# A nanobody interface on a bacterial cAMP-binding domain

The target is a cAMP-binding domain from Acidobacteriaceae, of the kind found in CRP and in regulatory subunits of cAMP-dependent protein kinases. The site spans helices, strands and loops, mixing charged side chains with exposed backbone and nonpolar surface.

Target sequence: MQSGAGSLTTFQNTLLSHLPVDSIERLQLVKIELPLKREIEFPGDEIRYLFFLEAGAASMTTTFHDGKQVEVALCGSEAVLGASFLMGTRRSLNRVYMQIAGYGYRTKSAVAADEFKLHGEFHRLILRHNQTQFIQSAQTAGCNARHPIQQRLARWLLLCDDRVQGGPIRLAQESIADMLGSRRTSVSIEAGKLQKSGLISYKRGKILITDRRGLEAAACECYAAVRNDAQRYADDNWDLERPIPRTATRGAKGEPALNRRNCE

Starting nanobody: EVQLLESGGGEVQPGGSLRLSCAASGFTFRILRSSWYRQAPGKQREWVSVILNDGETYYAESVKGRFTISRDNAKNTLYLQMSSLRAEDTAVYYCAKLVNIRVLFALTYWGQGTLVTVKP

Predicted starting complex, target first:
Amino acid sequence: MQSGAGSLTTFQNTLLSHLPVDSIERLQLVKIELPLKREIEFPGDEIRYLFFLEAGAASMTTTFHDGKQVEVALCGSEAVLGASFLMGTRRSLNRVYMQIAGYGYRTKSAVAADEFKLHGEFHRLILRHNQTQFIQSAQTAGCNARHPIQQRLARWLLLCDDRVQGGPIRLAQESIADMLGSRRTSVSIEAGKLQKSGLISYKRGKILITDRRGLEAAACECYAAVRNDAQRYADDNWDLERPIPRTATRGAKGEPALNRRNCE
Amino acid sequence: EVQLLESGGGEVQPGGSLRLSCAASGFTFRILRSSWYRQAPGKQREWVSVILNDGETYYAESVKGRFTISRDNAKNTLYLQMSSLRAEDTAVYYCAKLVNIRVLFALTYWGQGTLVTVKP
Repeated sequence: MQSGAGSLTTFQNTLLSHLPVDSIERLQLVKIELPLKREIEFPGDEIRYLFFLEAGAASMTTTFHDGKQVEVALCGSEAVLGASFLMGTRRSLNRVYMQIAGYGYRTKSAVAADEFKLHGEFHRLILRHNQTQFIQSAQTAGCNARHPIQQRLARWLLLCDDRVQGGPIRLAQESIADMLGSRRTSVSIEAGKLQKSGLISYKRGKILITDRRGLEAAACECYAAVRNDAQRYADDNWDLERPIPRTATRGAKGEPALNRRNCE
Repeated sequence: EVQLLESGGGEVQPGGSLRLSCAASGFTFRILRSSWYRQAPGKQREWVSVILNDGETYYAESVKGRFTISRDNAKNTLYLQMSSLRAEDTAVYYCAKLVNIRVLFALTYWGQGTLVTVKP
């Protein structure tokens, strides 16, 4: 792909796709491959770049002194990594790393700060992104305190499925246990139940959601809450991305995700 | 307008075969997965089979070895070849397509269904 991202490229990243061309050009974006486990941020390290995902997803985790971690946000092409730099946080407070391999663009944090200070569209979109990320993390905190592990596992798998573009989710069960802040044996038992019910197929670090409708019914309300909020912020430009199929119910019925909750 | 039109249902004897078709039209967004579900009288709708974008296929345990999912992308048509049919396969069969209409917004479209009856 060409390094001049703004001249010939249609962006998959939500923020980049809504920026004026001159903002894109000032950001001096560089295309970068983001393989599985690529470290984006580590606690205490300087934030030198912001990253805009086109594909894949990063986990943002809280890391504790005993070496344990819990995921507090999953960030895909709707998100910007390193945006806390623009909020005054010069050194990372969380670990951020690629959970699902992909690619995207990066810009130097100082370049992003100059664009942010213009108080233009980039500034507005960063603030909205930060609000969306706060809501996801806040919902996750409540969910982890309130909901049983099978429902949280279903939630996490659906959030990943939204970001793998129809393919399987590639990870080990111990990685899932870390993300949920749960014991590996508990996650293994509950994944086995989901598989026995025909909702997922799990083999050697590869999970396919086989019955997505069923898995949505098994998830806690927090899956829908997080997704709907992320969609609401994307829908601030929704006329570009949101067909309204009012007649879609004749031979085929489109079901908006908002209306299919077993926990609502 | 988005349409999924199933066909090929009917009555068969036990051990018989049927081929179901699902013609898709009006989709302007990427289809993530194409699936068959079924609903027997008095039961909940259950998943039968799925085909992924890369062509990989998966089946519910109750139909493995007897049913084959396939597609013809040029015709926008999904198929379910059913063989060795049993009374328990009697159901309305639904075509379903998961579509990603934008970032984090997946929507499932359903067909109206086609009835398969396996006579005892």

Numbering runs sequentially along each chain, without an antibody scheme. All complexes here are modeled, and the outcomes drawn from them are predictions, not measurements.

Initially, the binder's CDR1 meets target D161, Q165 and G166, while CDR2 lies against the strand carrying target L208. The framework touches target T210 and D211, and CDR3 reaches target E78, Q231 and D235. Each mutant is compared with its parent, the best design so far.

## CDR1 and the target's D161

The first mutant combines R33F in CDR1 with L104Y and T108Y in CDR3, and it ranks far lower. In the parent, R33 forms a salt bridge with target D161, L104 rests against target E78 and R163, and T108 has no lasting partner. The mutant cannot be placed reliably, so its contacts cannot single out a culprit.

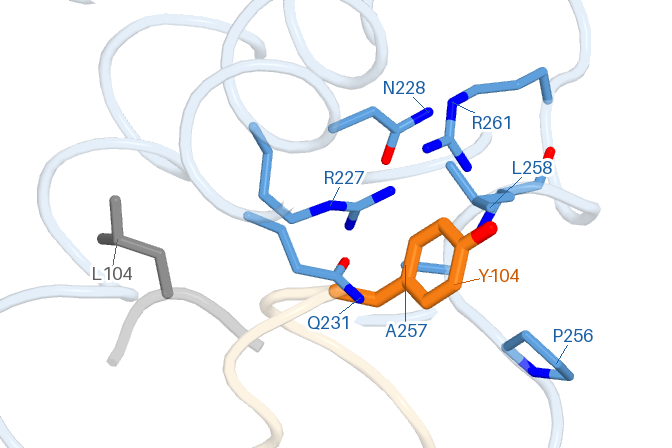
L104Y overlaid on the parent's pose near target R227, N228 and Q231, with the old side chain gray, the new one orange and the target's residues blue. These views use one predicted model apiece and draw its polar contacts as dashes; the discussion ignores those that don't recur across predictions.

R33Y alone is predicted to be strongly deleterious. Again no dependable pose emerges. Tyrosine removes a positive charge near target R212, but it cannot form the salt bridge to target D161, which probably matters more. The starting design remains the parent.

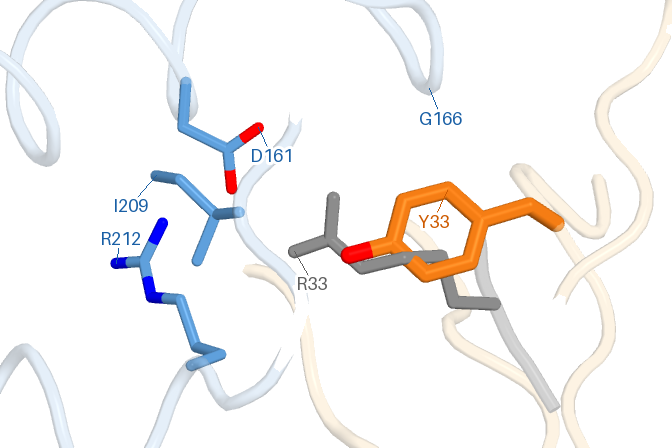
R33Y beside target D161, G166, I209 and R212.

## CDR2 against the strand

The CDR2 swap L52Y has a large positive predicted effect. Tyrosine keeps leucine's contact with target L208 and adds a hydrogen bond to the backbone of target I209. A ring tipped with a hydroxyl plausibly suits this mix of nonpolar and polar surface. The pose also shifts: framework Y37 and R45 gain hydrogen bonds to target R213, while binder L104 leaves target R163. L52Y is carried forward.

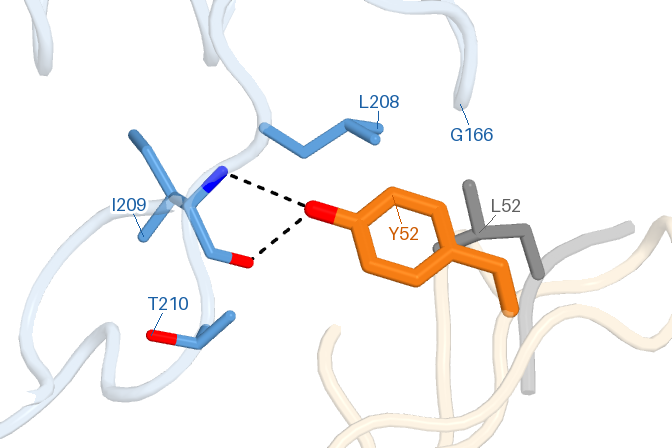
L52Y among target G166, L208, I209 and T210.

## CDR3 and its neighboring loops

With E56D in CDR2 and V103I and T108S in CDR3, the design ranks far below its new parent. V103 touches target S77 and Q165, and its backbone hydrogen-bonds to that serine. Isoleucine sits against target Q12 and S77 without the bond. The shorter D56 loses a faint contact with target L208, position 108 stays unengaged, and binder R45 nears the like-charged target R213. Several small losses may be adding up.

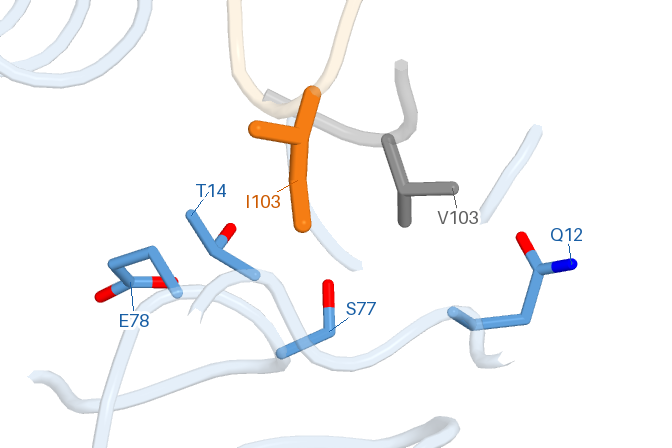
V103I near target Q12, T14, S77 and E78, with the parent overlaid on the new pose.

The predicted effect of L98A, V103T and L104Y, all in CDR3, is strongly negative. In the parent, L98 leans on target R212, V103 on target S77 and Q165, and L104 on target E78, A230 and A234. Making these side chains smaller or more polar may spoil their fit, though there is no trustworthy pose to check.

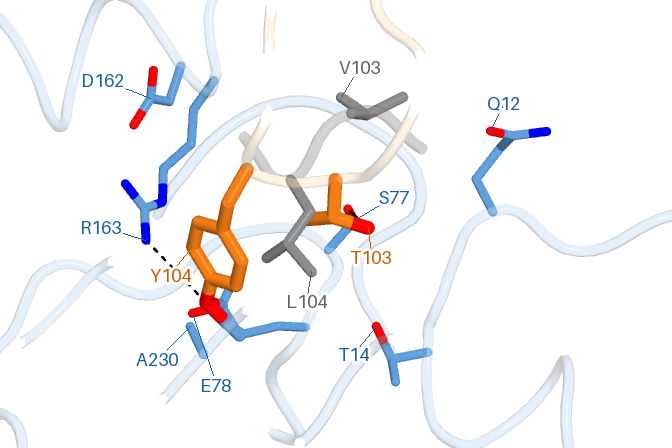
L104Y and V103T with target S77, E78, R163 and A230.

Combining N53A in CDR2 with F105Y and A106L in CDR3 is predicted to be about neutral. Alanine gives up a glancing contact with target Q165 and G166, and Y105 keeps target Q231 but loses R227. Position 106 trades a backbone hydrogen bond to target D162 for packing against it. Gains and losses may cancel in the shifted pose, and the parent stays.

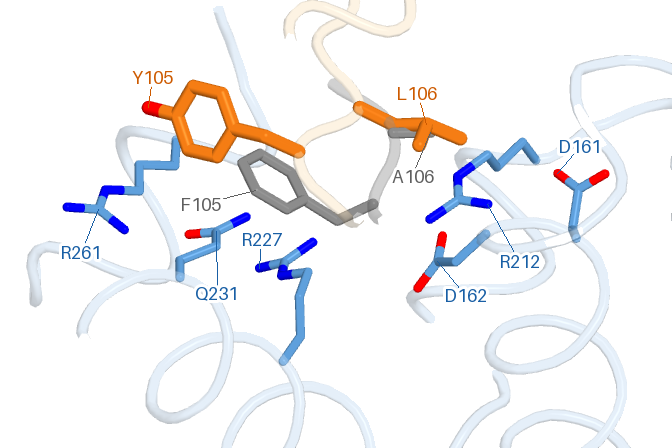
F105Y and A106L with target D162, R227 and Q231.

R30S, Y52L and A106G, one swap per CDR, together rank far lower. Serine loses arginine's hydrogen bond to the backbone of target Q165, and L52 loses the bond to target I209. Glycine preserves the backbone bond to target D162, but binder L98 parts from target R212. Undoing L52Y likely contributes, though it is not isolated here.

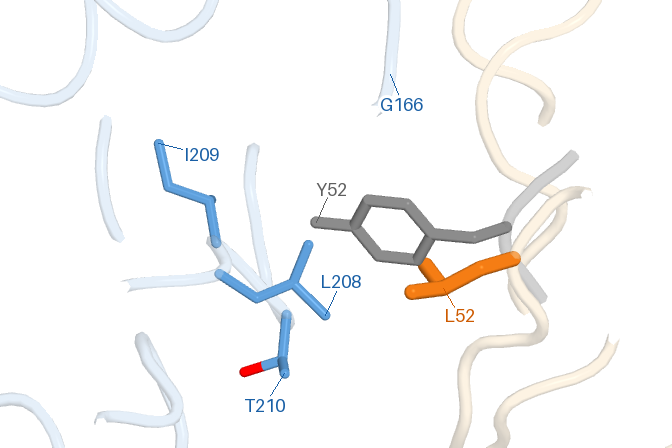
Y52L next to target G166, L208, I209 and T210.

## Around the target's G166 and L208

A mutant carrying R33K with the CDR2 swaps N53Q and Y58I is predicted to be highly deleterious. The parent's Y58 spreads across target S201, L208 and T210, a surface isoleucine may cover poorly. Lysine keeps the charge facing target D161 but has less reach than arginine. Without a reliable pose, these explanations remain tentative.

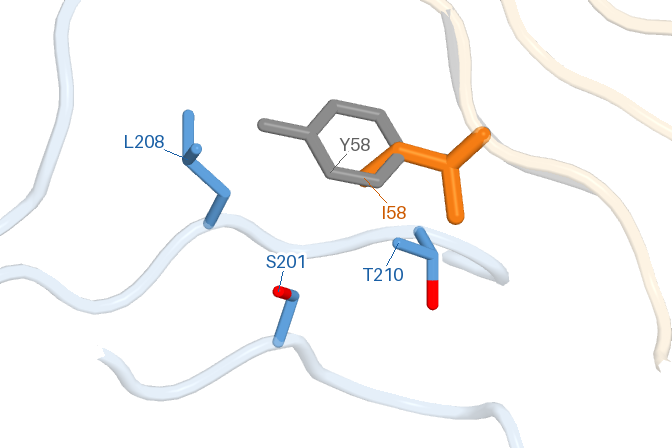
Y58I overlaid on the parent's pose by target S201, L208 and T210.

Y52L, N53R and L98I also have a large negative predicted effect. They remove the hydroxyl near target I209, put a long cation beside target Q165 and G166, and alter the branching against target R212. The model finds no convincing placement, leaving each swap's share unknown.

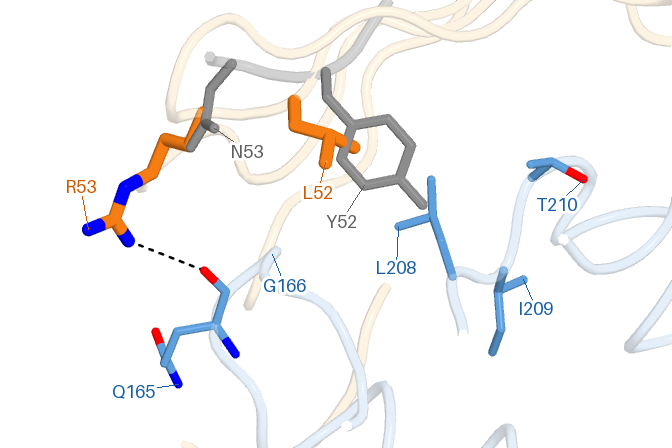
Y52L and N53R near target Q165, G166, L208 and I209.

Next come R33N, Y52F and E56T, which rank far lower. Asparagine lacks the charge to pair with target D161, and phenylalanine lacks the hydroxyl to bond with target I209. Both seem likelier causes than the swap at E56, which only grazes target L208 in the parent, but the mutant's pose is uncertain.

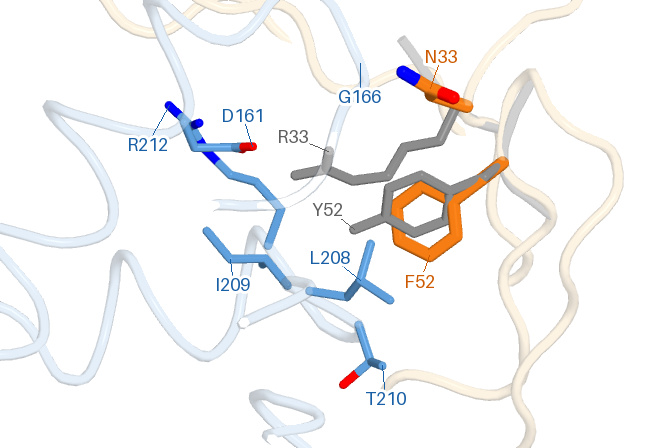
Y52F and R33N overlaid on the parent's pose near target D161, L208 and I209.

On its own, N53A is predicted to be deleterious. Its light contact with target Q165 and G166 disappears, as do hydrogen bonds from binder R102 to target A234 and from binder A106 to target D162. The asparagine may therefore help seat the binder despite touching so little.

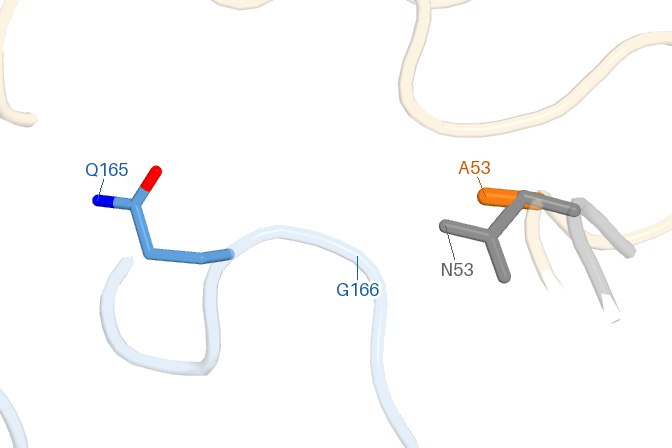
N53A beside target Q165 and G166.

Pairing Y52N with the CDR3 swaps L98Q and Y109R sends the design far lower in the ranking. The small asparagine only skims target L208 and I209, suggesting that polarity without reach is not enough. Q98 still lies against target R212, and position 109 has no steady partner either way. Binder R45 and R102 also lose their hydrogen bonds to target R213 and A234.

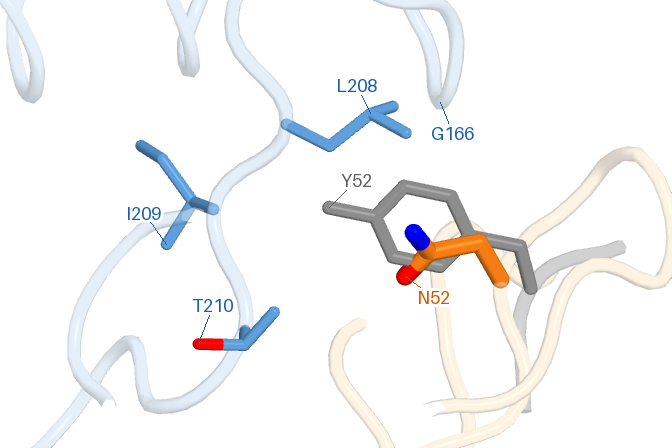
Y52N with target G166, L208, I209 and T210.

## Around the target's S77 and D162

The predicted effect of V103P, made on the same L52Y parent, is negative. Proline has no backbone NH and restricts the loop's shape. It loses valine's backbone bond to target S77 and only brushes target Q12, T14 and S77. Binder L104 gains contact with target R163, but the hydrogen bonds to target A234 and D162 disappear, suggesting that CDR3 sits differently.

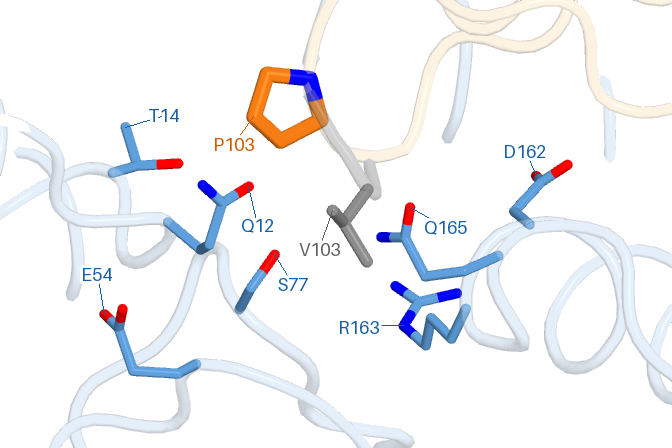
V103P near target Q12, T14, S77 and Q165.

Together, R33K, Y52I and L98Q are predicted to be strongly deleterious. Lysine retains the salt bridge to target D161 and bonds to the backbone of target I209, while Q98 moves from target R212 to hydrogen-bond with D161. Isoleucine touches target L208 without tyrosine's hydrogen bond, and bonds to target R213 and D162 are lost. The new polar contacts apparently do not compensate.

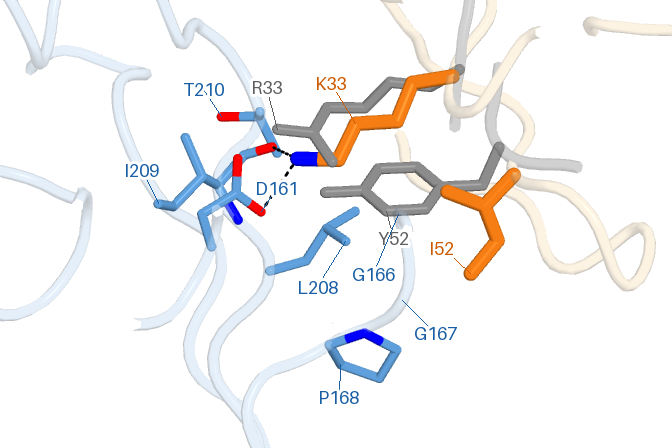
R33K and Y52I with target D161, G166, L208 and I209.

The CDR3 combination V103P, A106L and T108E ranks higher and becomes the parent. Proline again loses the bond to target S77, L106 replaces a backbone bond with packing against target D162, and E108 finds no steady partner. The pose shifts: binder R33 no longer sits close to target R212, framework Y37 moves from target D211 to T210, and framework W47 gains target L208. Reduced charge repulsion may help, but no single swap can take the credit, and proline alone ranks lower.

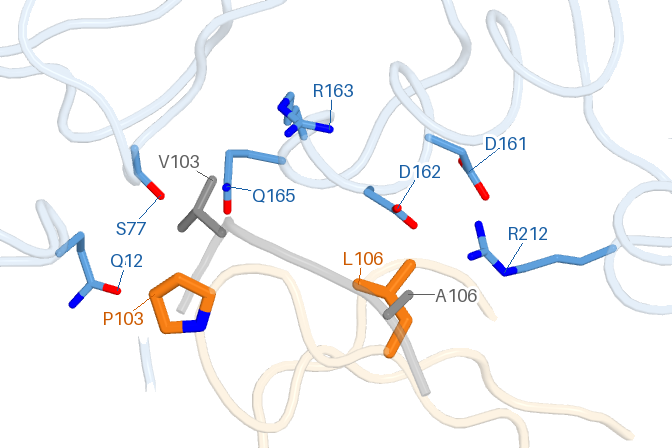
V103P and A106L with target Q12, S77, D162 and R212.

## The whole interface

The best design carries L52Y, V103P, A106L and T108E. It ranks far higher than the start, and its interface is confidently predicted.

Final nanobody: EVQLLESGGGEVQPGGSLRLSCAASGFTFRILRSSWYRQAPGKQREWVSVIYNDGETYYAESVKGRFTISRDNAKNTLYLQMSSLRAEDTAVYYCAKLVNIRPLFLLEYWGQGTLVTVKP

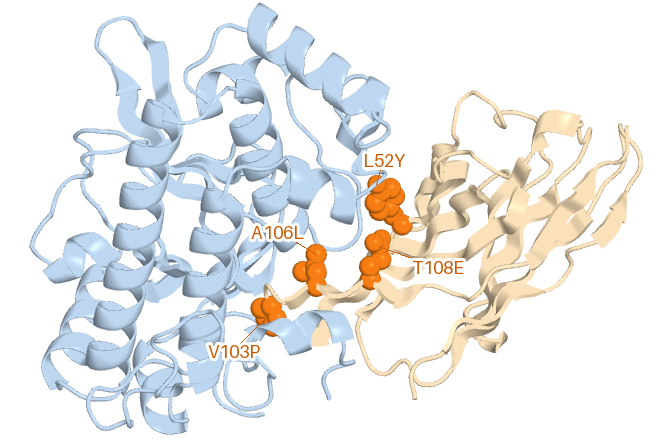
The final complex, with the target pale blue, the binder pale orange and side chains that differ from the start as orange spheres.

The predictions most clearly favor tyrosine at binder position 52. In the final model it lies across target G166, G167, P168 and L208 without the earlier bond to I209, so its broad ring may matter as much as its hydroxyl. They also favor arginine at 33, paired with target D161, and asparagine over alanine at 53, beside target G166.

Around this center, the model places the binder's aromatic Y37, W47 and Y58 along target K206 to T210. Acidic D54 and E56 pair with target R170, R30 bonds to target Q165, and R102 pairs with target D235. Nonpolar L104, F105 and L106 cover the target's helices. These roles rest on modeled contacts, without single swaps to test them.

The predictions argue against replacing R33 or Y52, since every mutant that does so ranks far lower. The same holds for L98 and L104, although those are changed only in combinations. Proline at 103 is best avoided as a lone swap, and is favored here only alongside leucine at 106 and glutamate at 108.